# Minibinder variants against coenzyme PQQ synthesis protein D

The target was coenzyme PQQ synthesis protein D from Gammaproteobacteria.

Target sequence: MTASNDSTIDHTIPAAPLMMNGKYRLQWEEAQDCHVLLYPEGLVKLSDSAYEVLSRCQQPVTAADLIAQLQQDYPDAETLARDVQEFLIHALQHHWLITTDQDSAMTESQSQ

Starting binder sequence: SNINMSFISRGEFLVLLERLVGRLSEEAEREIRAALEEARAEGLSEGESFERVVRVALRYAKEVFEPIERELQ

Predicted starting complex, target first:
Amino acid sequence: MTASNDSTIDHTIPAAPLMMNGKYRLQWEEAQDCHVLLYPEGLVKLSDSAYEVLSRCQQPVTAADLIAQLQQDYPDAETLARDVQEFLIHALQHHWLITTDQDSAMTESQSQ
Amino acid sequence: SNINMSFISRGEFLVLLERLVGRLSEEAEREIRAALEEARAEGLSEGESFERVVRVALRYAKEVFEPIERELQ
Repeated sequence: MTASNDSTIDHTIPAAPLMMNGKYRLQWEEAQDCHVLLYPEGLVKLSDSAYEVLSRCQQPVTAADLIAQLQQDYPDAETLARDVQEFLIHALQHHWLITTDQDSAMTESQSQ
Repeated sequence: SNINMSFISRGEFLVLLERLVGRLSEEAEREIRAALEEARAEGLSEGESFERVVRVALRYAKEVFEPIERELQ
């Protein structure tokens, strides 16, 4: 007997590190207060909070570490962890972010 | 989710930008029309034209994207 409810709708975030899909380029125009993801097929207009999350994903980072970094920088944000988790699920579904495999984690753990 | 998603394909962006460019500030109109004309004169593909033109349009992003987002709503 298998539990099918989680496999039908997956609202969980992988434990593996996440990073920006290399297909996308994060762009900011300071004078216009505008952040976008650019890629060959078009663009996505980002909110300020989406930019804050994605700018920290240009190198591999786990969701847990990412949330901790944002909580340190925005200690007054009441629902930050939930909002970031919802955003990360969305970004993974649209392939703005990808998972990195265990090779990155094993590289760190292989040091003696 | 609390994300405001405004995905715009490159073809949609170029079409909408050409429609609204006459309503932009004089400087934005001049620079964006010049980028469109240069891309055409160089025979750039749609993707290459998008890359060239979007860089110029982002210098005027507020006046460009506010009306574009309304039209995609």

All structures and binding effects here were computed, and only experiments could confirm them.

## Round 1: M5A

M5A shortened a residue in the binder's strand that lay against target H90 and W96. For this variant, binding was predicted to improve, and it became the parent.

A5 still touched W96 but not H90, while binder I3 gained contact with target V84 and binder F7 with target G42. The smaller side chain may have let the neighboring residues settle closer to the target.

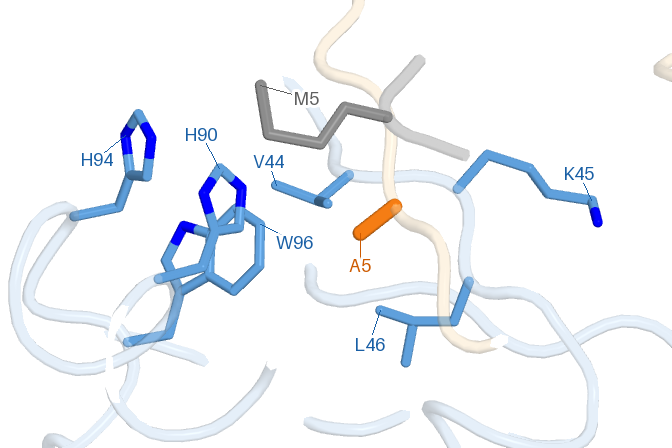
M5A near target H90 and W96, with the old side chain in gray, the new one in orange and target residues in blue. The close-ups each come from a single predicted structure, whose polar contacts are dashed; the text goes by what most predictions agree on, which may be fewer bonds.

## Round 2: S6F/F7I

S6F/F7I altered the strand where S6 formed a backbone hydrogen bond with target K45 and F7 touched target Y39, E41 and G42. What followed was a large predicted enhancement of binding, and both mutations were carried forward.

F6 kept the backbone bond, I7 lay against target V44, H94 and W96, and binder N2 gained a hydrogen bond to target S47. Isoleucine favors strands and plausibly suited this largely nonpolar patch, although neither mutation was tested alone.

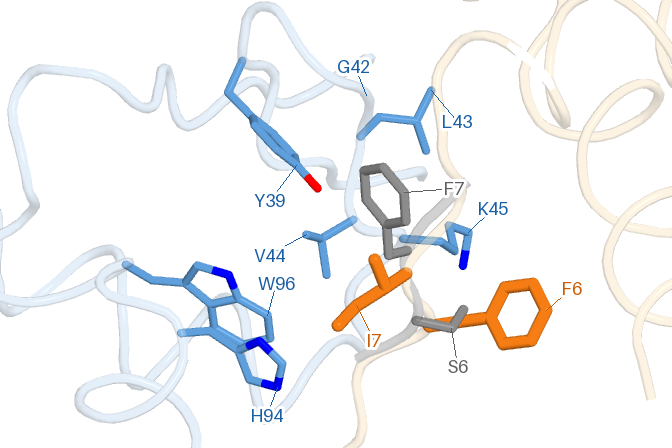
S6F/F7I with target Y39, V44, K45, H94 and W96.

## Round 3: I8V/R10Y

In I8V/R10Y, the first mutation trimmed a strand residue that touched target L43 and paired with its backbone. The second replaced R10 in helix 1, which hydrogen-bonded to the backbones of target P40 and E41. The computed verdict was a greatly impaired binder, so the parent stayed.

The variant could not be placed reliably on the target. Poorer packing around L43 or a poor fit for tyrosine could have been responsible.

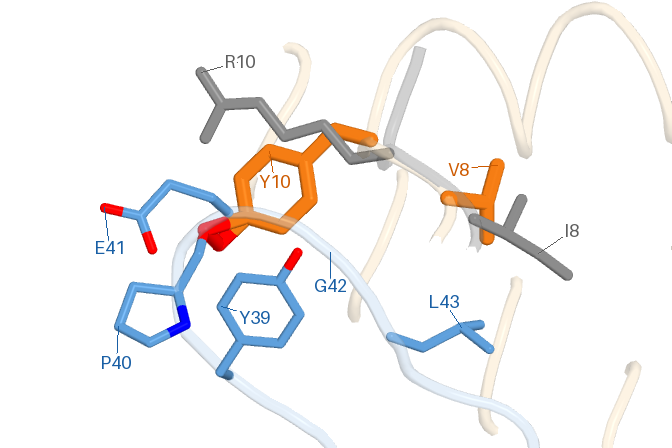
I8V/R10Y with target P40, E41 and L43.

## Round 4: S1K

S1K lengthened the binder's first residue, which rested against target D83. For this variant, predicted binding deteriorated, and the mutation was dropped.

K1 only grazed D83, and binder N2 lost a hydrogen bond to target S49. No salt bridge appeared despite the opposite charges, suggesting that a small residue seated this terminus better.

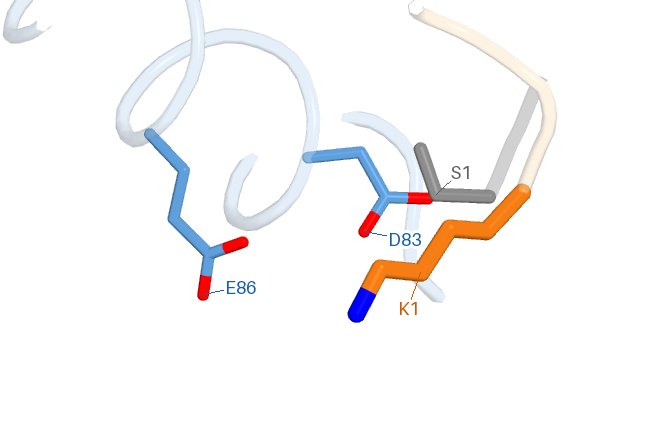
S1K near target D83 and E86.

## Round 5: I3V/F50L

I3V/F50L reduced two hydrophobic side chains. I3, in the N-terminal loop, sat among target S49, A50, V53, D83, V84 and F87, while F50 in helix 3 touched target G42 and L43. The models showed essentially no net effect on binding, and the parent was retained.

V3 no longer reached V53 or V84, and L50 touched target L38 and G42. Among other shifts, binder E51 gained a salt bridge with target R25, so gains may have offset losses.

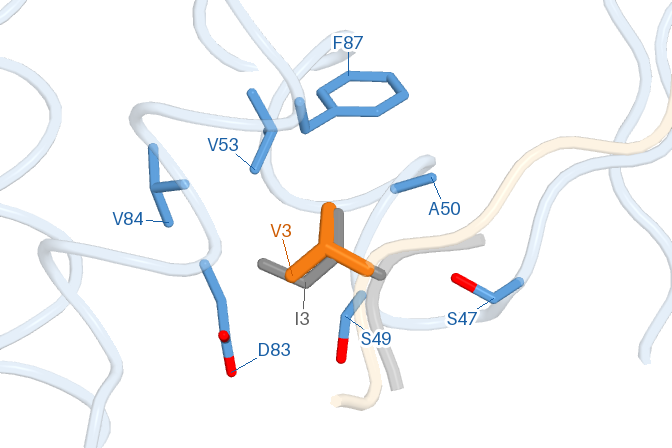
I3V among target S49, A50, V53, D83, V84 and F87.

## Round 6: F13K/E63S

F13K/E63S replaced a helix 1 residue lying against target L43 and a loop residue that brushed target Q32. The predicted verdict was a much poorer binder, which was set aside.

No dependable model of the complex emerged. Placing a charge against nonpolar L43 seemed the likelier problem, since E63 had made little contact, but the mutations were not separated.

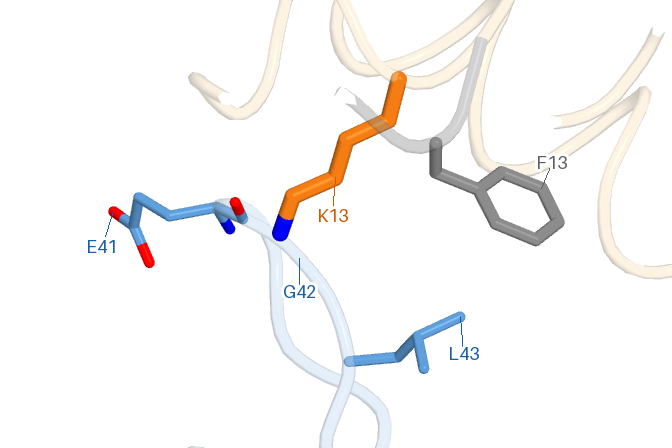
F13K overlaid on the parent's pose, near target E41, G42 and L43.

## Round 7: F13D/K62T

F13D/K62T exchanged the ring beside target L43 for an acid and replaced loop residue K62, which touched target Q32 and bonded to it through the backbone. Binding was predicted to deteriorate sharply, and neither mutation was kept.

The binding geometry was again uncertain. Variants with either charge at position 13 had now fared badly, consistent with a need for a hydrophobic residue there, though each carried a second mutation.

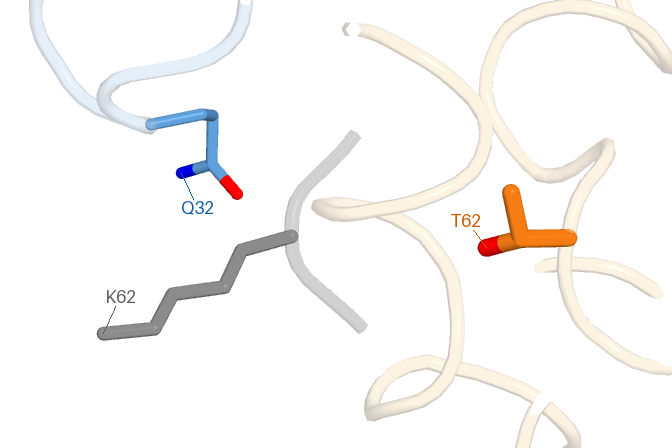
K62T overlaid on the parent's pose, beside target Q32.

## Round 8: R10N/K62Q

R10N/K62Q put neutral amides in place of R10, which engaged target P40 and E41, and K62, which engaged target Q32. Little net effect on computed binding followed, and the parent stayed.

N10 reproduced the arginine's contacts, while Q62 kept the lysine's and added a hydrogen bond to the Q32 backbone. Neither positive charge appeared essential in this combination.

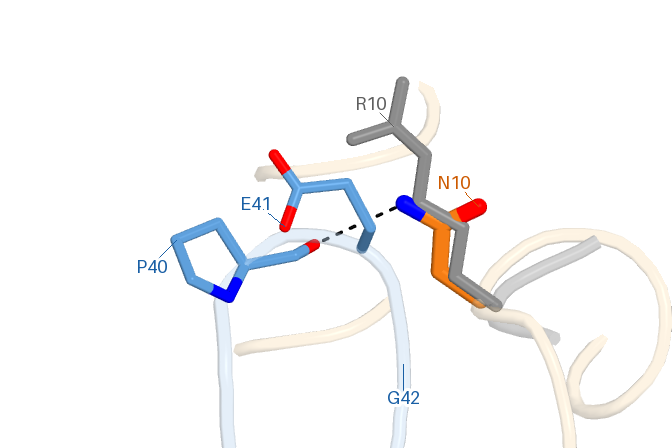
R10N beside target P40, E41 and G42.

## Round 9: V54W

V54W enlarged a helix 3 residue that made only light contact with target L38 and L43. The modelled verdict was a severely impaired binder, and it was not carried forward.

W54 reached target V36, L38 and L43, but binder F50 lost target G42, binder L58 lost target V36, and binder N2 lost its bond to target S47. The bulky ring probably made its own contacts at the expense of the wider fit.

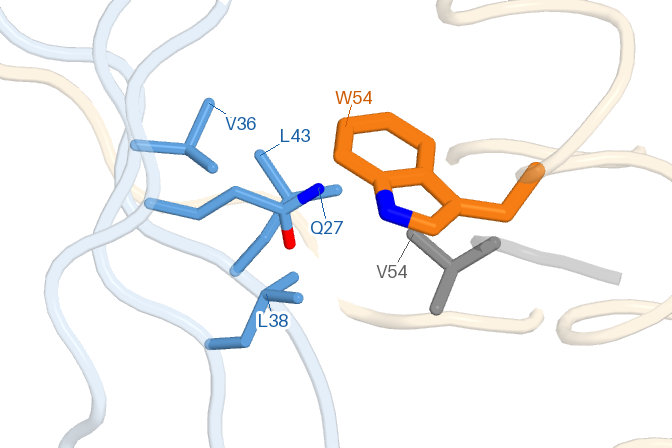
V54W with target Q27, V36, L38 and L43.

## Round 10: N4S/R10E

N4S/R10E changed a loop residue whose backbone bonded to target S47 and reversed the charge of the residue contacting target P40 and E41. For this variant, binding was expected to weaken, so the parent was retained.

S4 preserved the S47 bonds. E10 still engaged E41 but lost the P40 bond, and binder N2 lost its bond to target S49. Repulsion between the glutamates was a plausible cause, though N4S may have contributed.

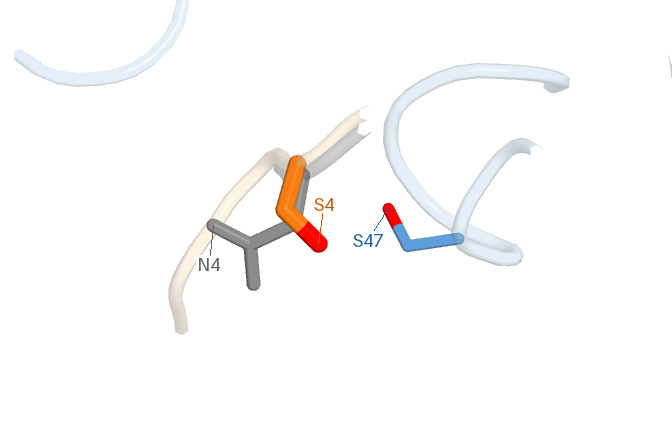
N4S beside target S47.

## Round 11: A61W

A61W added bulk to a loop residue that touched target Q32 and C34. The predicted consequence for binding was about neutral, and the mutation was not adopted.

W61 kept a backbone hydrogen bond to Q32 and lay against target C34, V36 and L43. Meanwhile, binder L58 lost target V36 and L38, and binder F65 lost target C34. Tryptophan seemed largely to take over surface that its neighbors had covered.

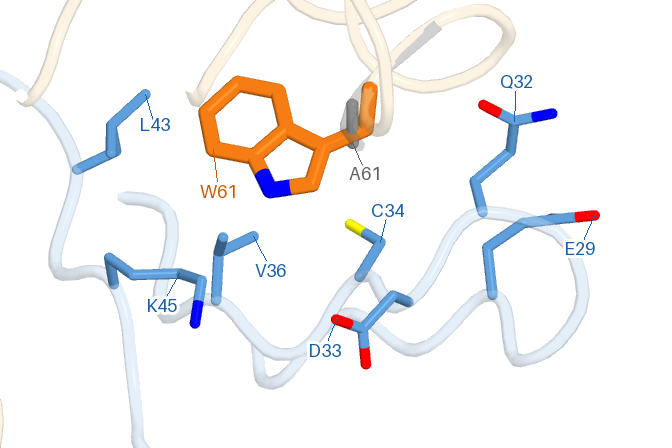
A61W with target Q32, C34, V36 and L43.

## Round 12: I3S/R59K

I3S/R59K replaced the isoleucine nestled by target A50, V53, V84 and F87, along with a helix 3 arginine that skimmed target Q32. The computed verdict was an impaired binder, leaving the parent in place.

S3 made only glancing contact with target S47, and K59 remained marginal. Binder S1 lost target D83, and binder N2 lost its bonds to target S47 and S49. Removing the hydrophobic anchor probably loosened the N-terminus, although I3S was not tested alone.

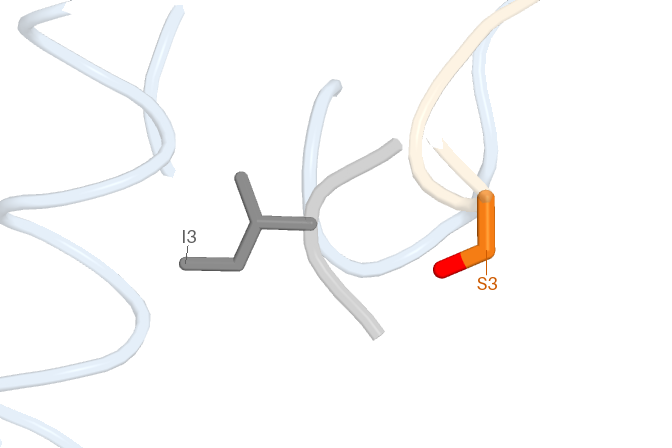
I3S with the parent overlaid on the variant's pose and no target residue near enough to be drawn.

## Round 13: R10A

R10A cut back the arginine that contacted target P40 and E41. Binding was predicted to persist roughly unchanged, and the parent stayed.

A10 lost the P40 hydrogen bond but still touched E41 and bonded to its backbone. In this parent, the long side chain and the P40 bond both appeared dispensable.

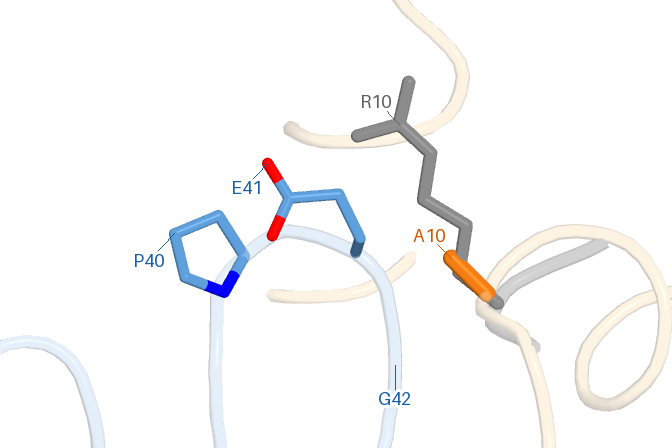
R10A beside target P40, E41 and G42.

## Round 14: R10P/E69V

R10P/E69V changed the residue bonded to the backbones of target P40 and E41, together with a helix 4 glutamate that formed a salt bridge with target K45. A large impairment of predicted binding followed, and the variant was dropped.

P10 touched target E41 and G42 without either hydrogen bond, and V69 touched K45 without the charge pairing. Binder N2 and L58 also lost contacts. Proline's lack of a backbone NH, the missing salt bridge, or both could explain the result.

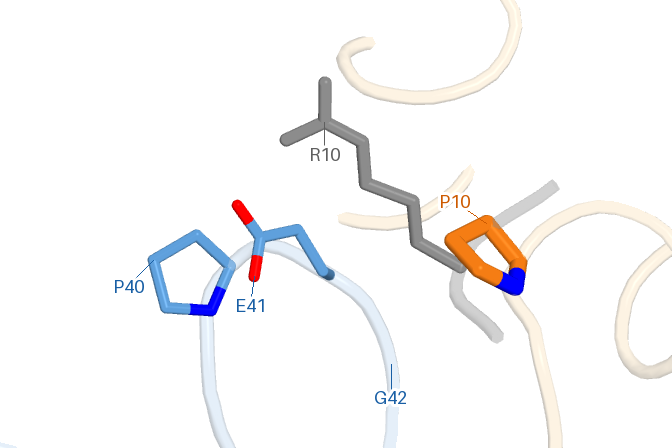
R10P beside target P40, E41 and G42.

## Round 15: Y60S/F65L

Y60S/F65L removed two aromatic rings. Y60 in helix 3 scarcely reached target Q32, while F65 in helix 4 lay across target C34, V36, L43 and K45. The predicted verdict was an improved binder, which became the parent.

S60 had no consistent target contact, and L65 touched Q32 and bonded to it through the backbone. Binder E51 gained target L38, Y39 and P40, while binder F50 and L58 lost some nonpolar contacts. Helix 3 may have settled differently, but the contacts did not clearly explain the gain or assign it to either mutation.

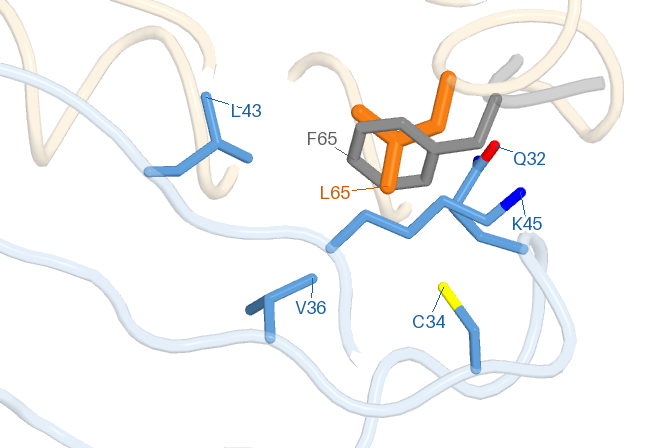
F65L with target Q32, C34, V36, L43 and K45.

## Round 16: R10N

R10N was made alone in the new parent, where R10 still bonded to target P40 and E41. For this variant, predicted binding deteriorated greatly, and arginine was kept.

No trustworthy placement was obtained, so contacts offered no explanation. The same mutation had been tolerated in round 8, alongside K62Q and before Y60S/F65L, suggesting that its effect depended on the surrounding sequence.

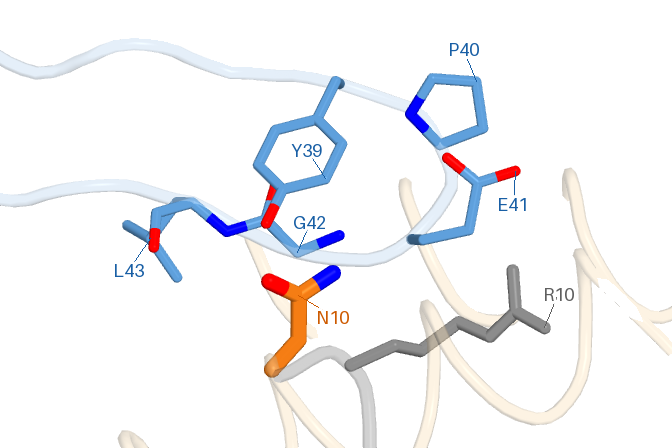
R10N overlaid on the parent's pose, near target Y39, P40, E41, G42 and L43.

## Round 17: F6L/L65F

F6L/L65F changed the strand residue paired with the backbone of target K45 and restored phenylalanine where L65 met target Q32. What followed was a predicted impairment of binding, and the parent was retained.

L6 kept the backbone bond, and F65 regained target C34, V36, L43 and K45. Binder E63 and V64 picked up contacts with Q32, but binder I3 lost target V53. Broader contact at position 65 again accompanied the poorer variant, though F6L could have been the cause.

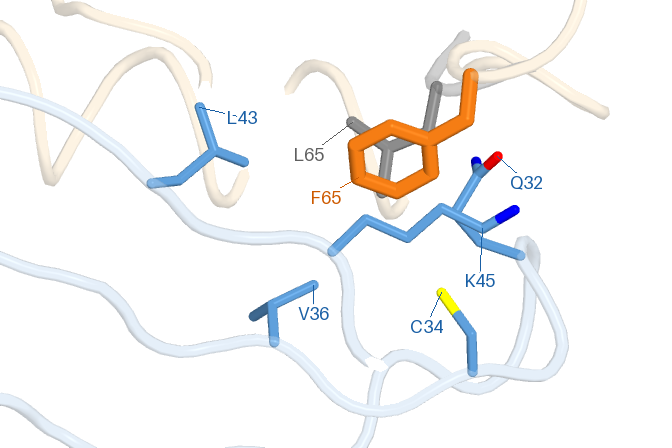
L65F with target Q32, C34, V36, L43 and K45.

## Final design and target preferences

The best design came from round 15 and carried M5A/S6F/F7I/Y60S/F65L. Its predicted binding was far better than that of the starting binder.

Final sequence: SNINAFIISRGEFLVLLERLVGRLSEEAEREIRAALEEARAEGLSEGESFERVVRVALRSAKEVLEPIERELQ

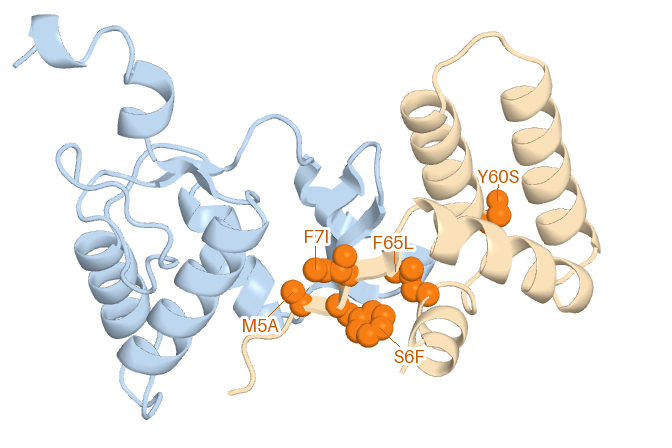
The final complex, with the target in pale blue, the binder in pale orange and side chains that differ from the start as orange spheres.

The predictions favored a binder whose N-terminal loop and strand paired with the target's backbone, through binder N4, F6 and I8 opposite target S47, K45 and L43. Along this stretch, they favored a branched hydrophobic residue at position 3 near target A50 and F87, and a small residue at position 5 against target W96. F6 and I7 were favored as a pair, with I7 facing target V44, H94 and W96.

Elsewhere, the best models kept hydrophobic binder I8 and F13 against target L43, compact binder V54 beside target L38, and acidic binder E69 opposite target K45. Binder S60 and L65 were favored together, with backbone groups around position 65 bonding to target Q32. Many of these preferences rested on paired mutations. At binder position 10, every tolerated variant kept the backbone bond to target E41, and arginine was the safest choice across parents.

The predictions argued against lysine at binder position 1 and tryptophan at 54. With less certainty, they also disfavored serine at 3, a charge at 13, and proline, glutamate or tyrosine at 10. Added bulk brought no predicted benefit where it displaced neighboring contacts.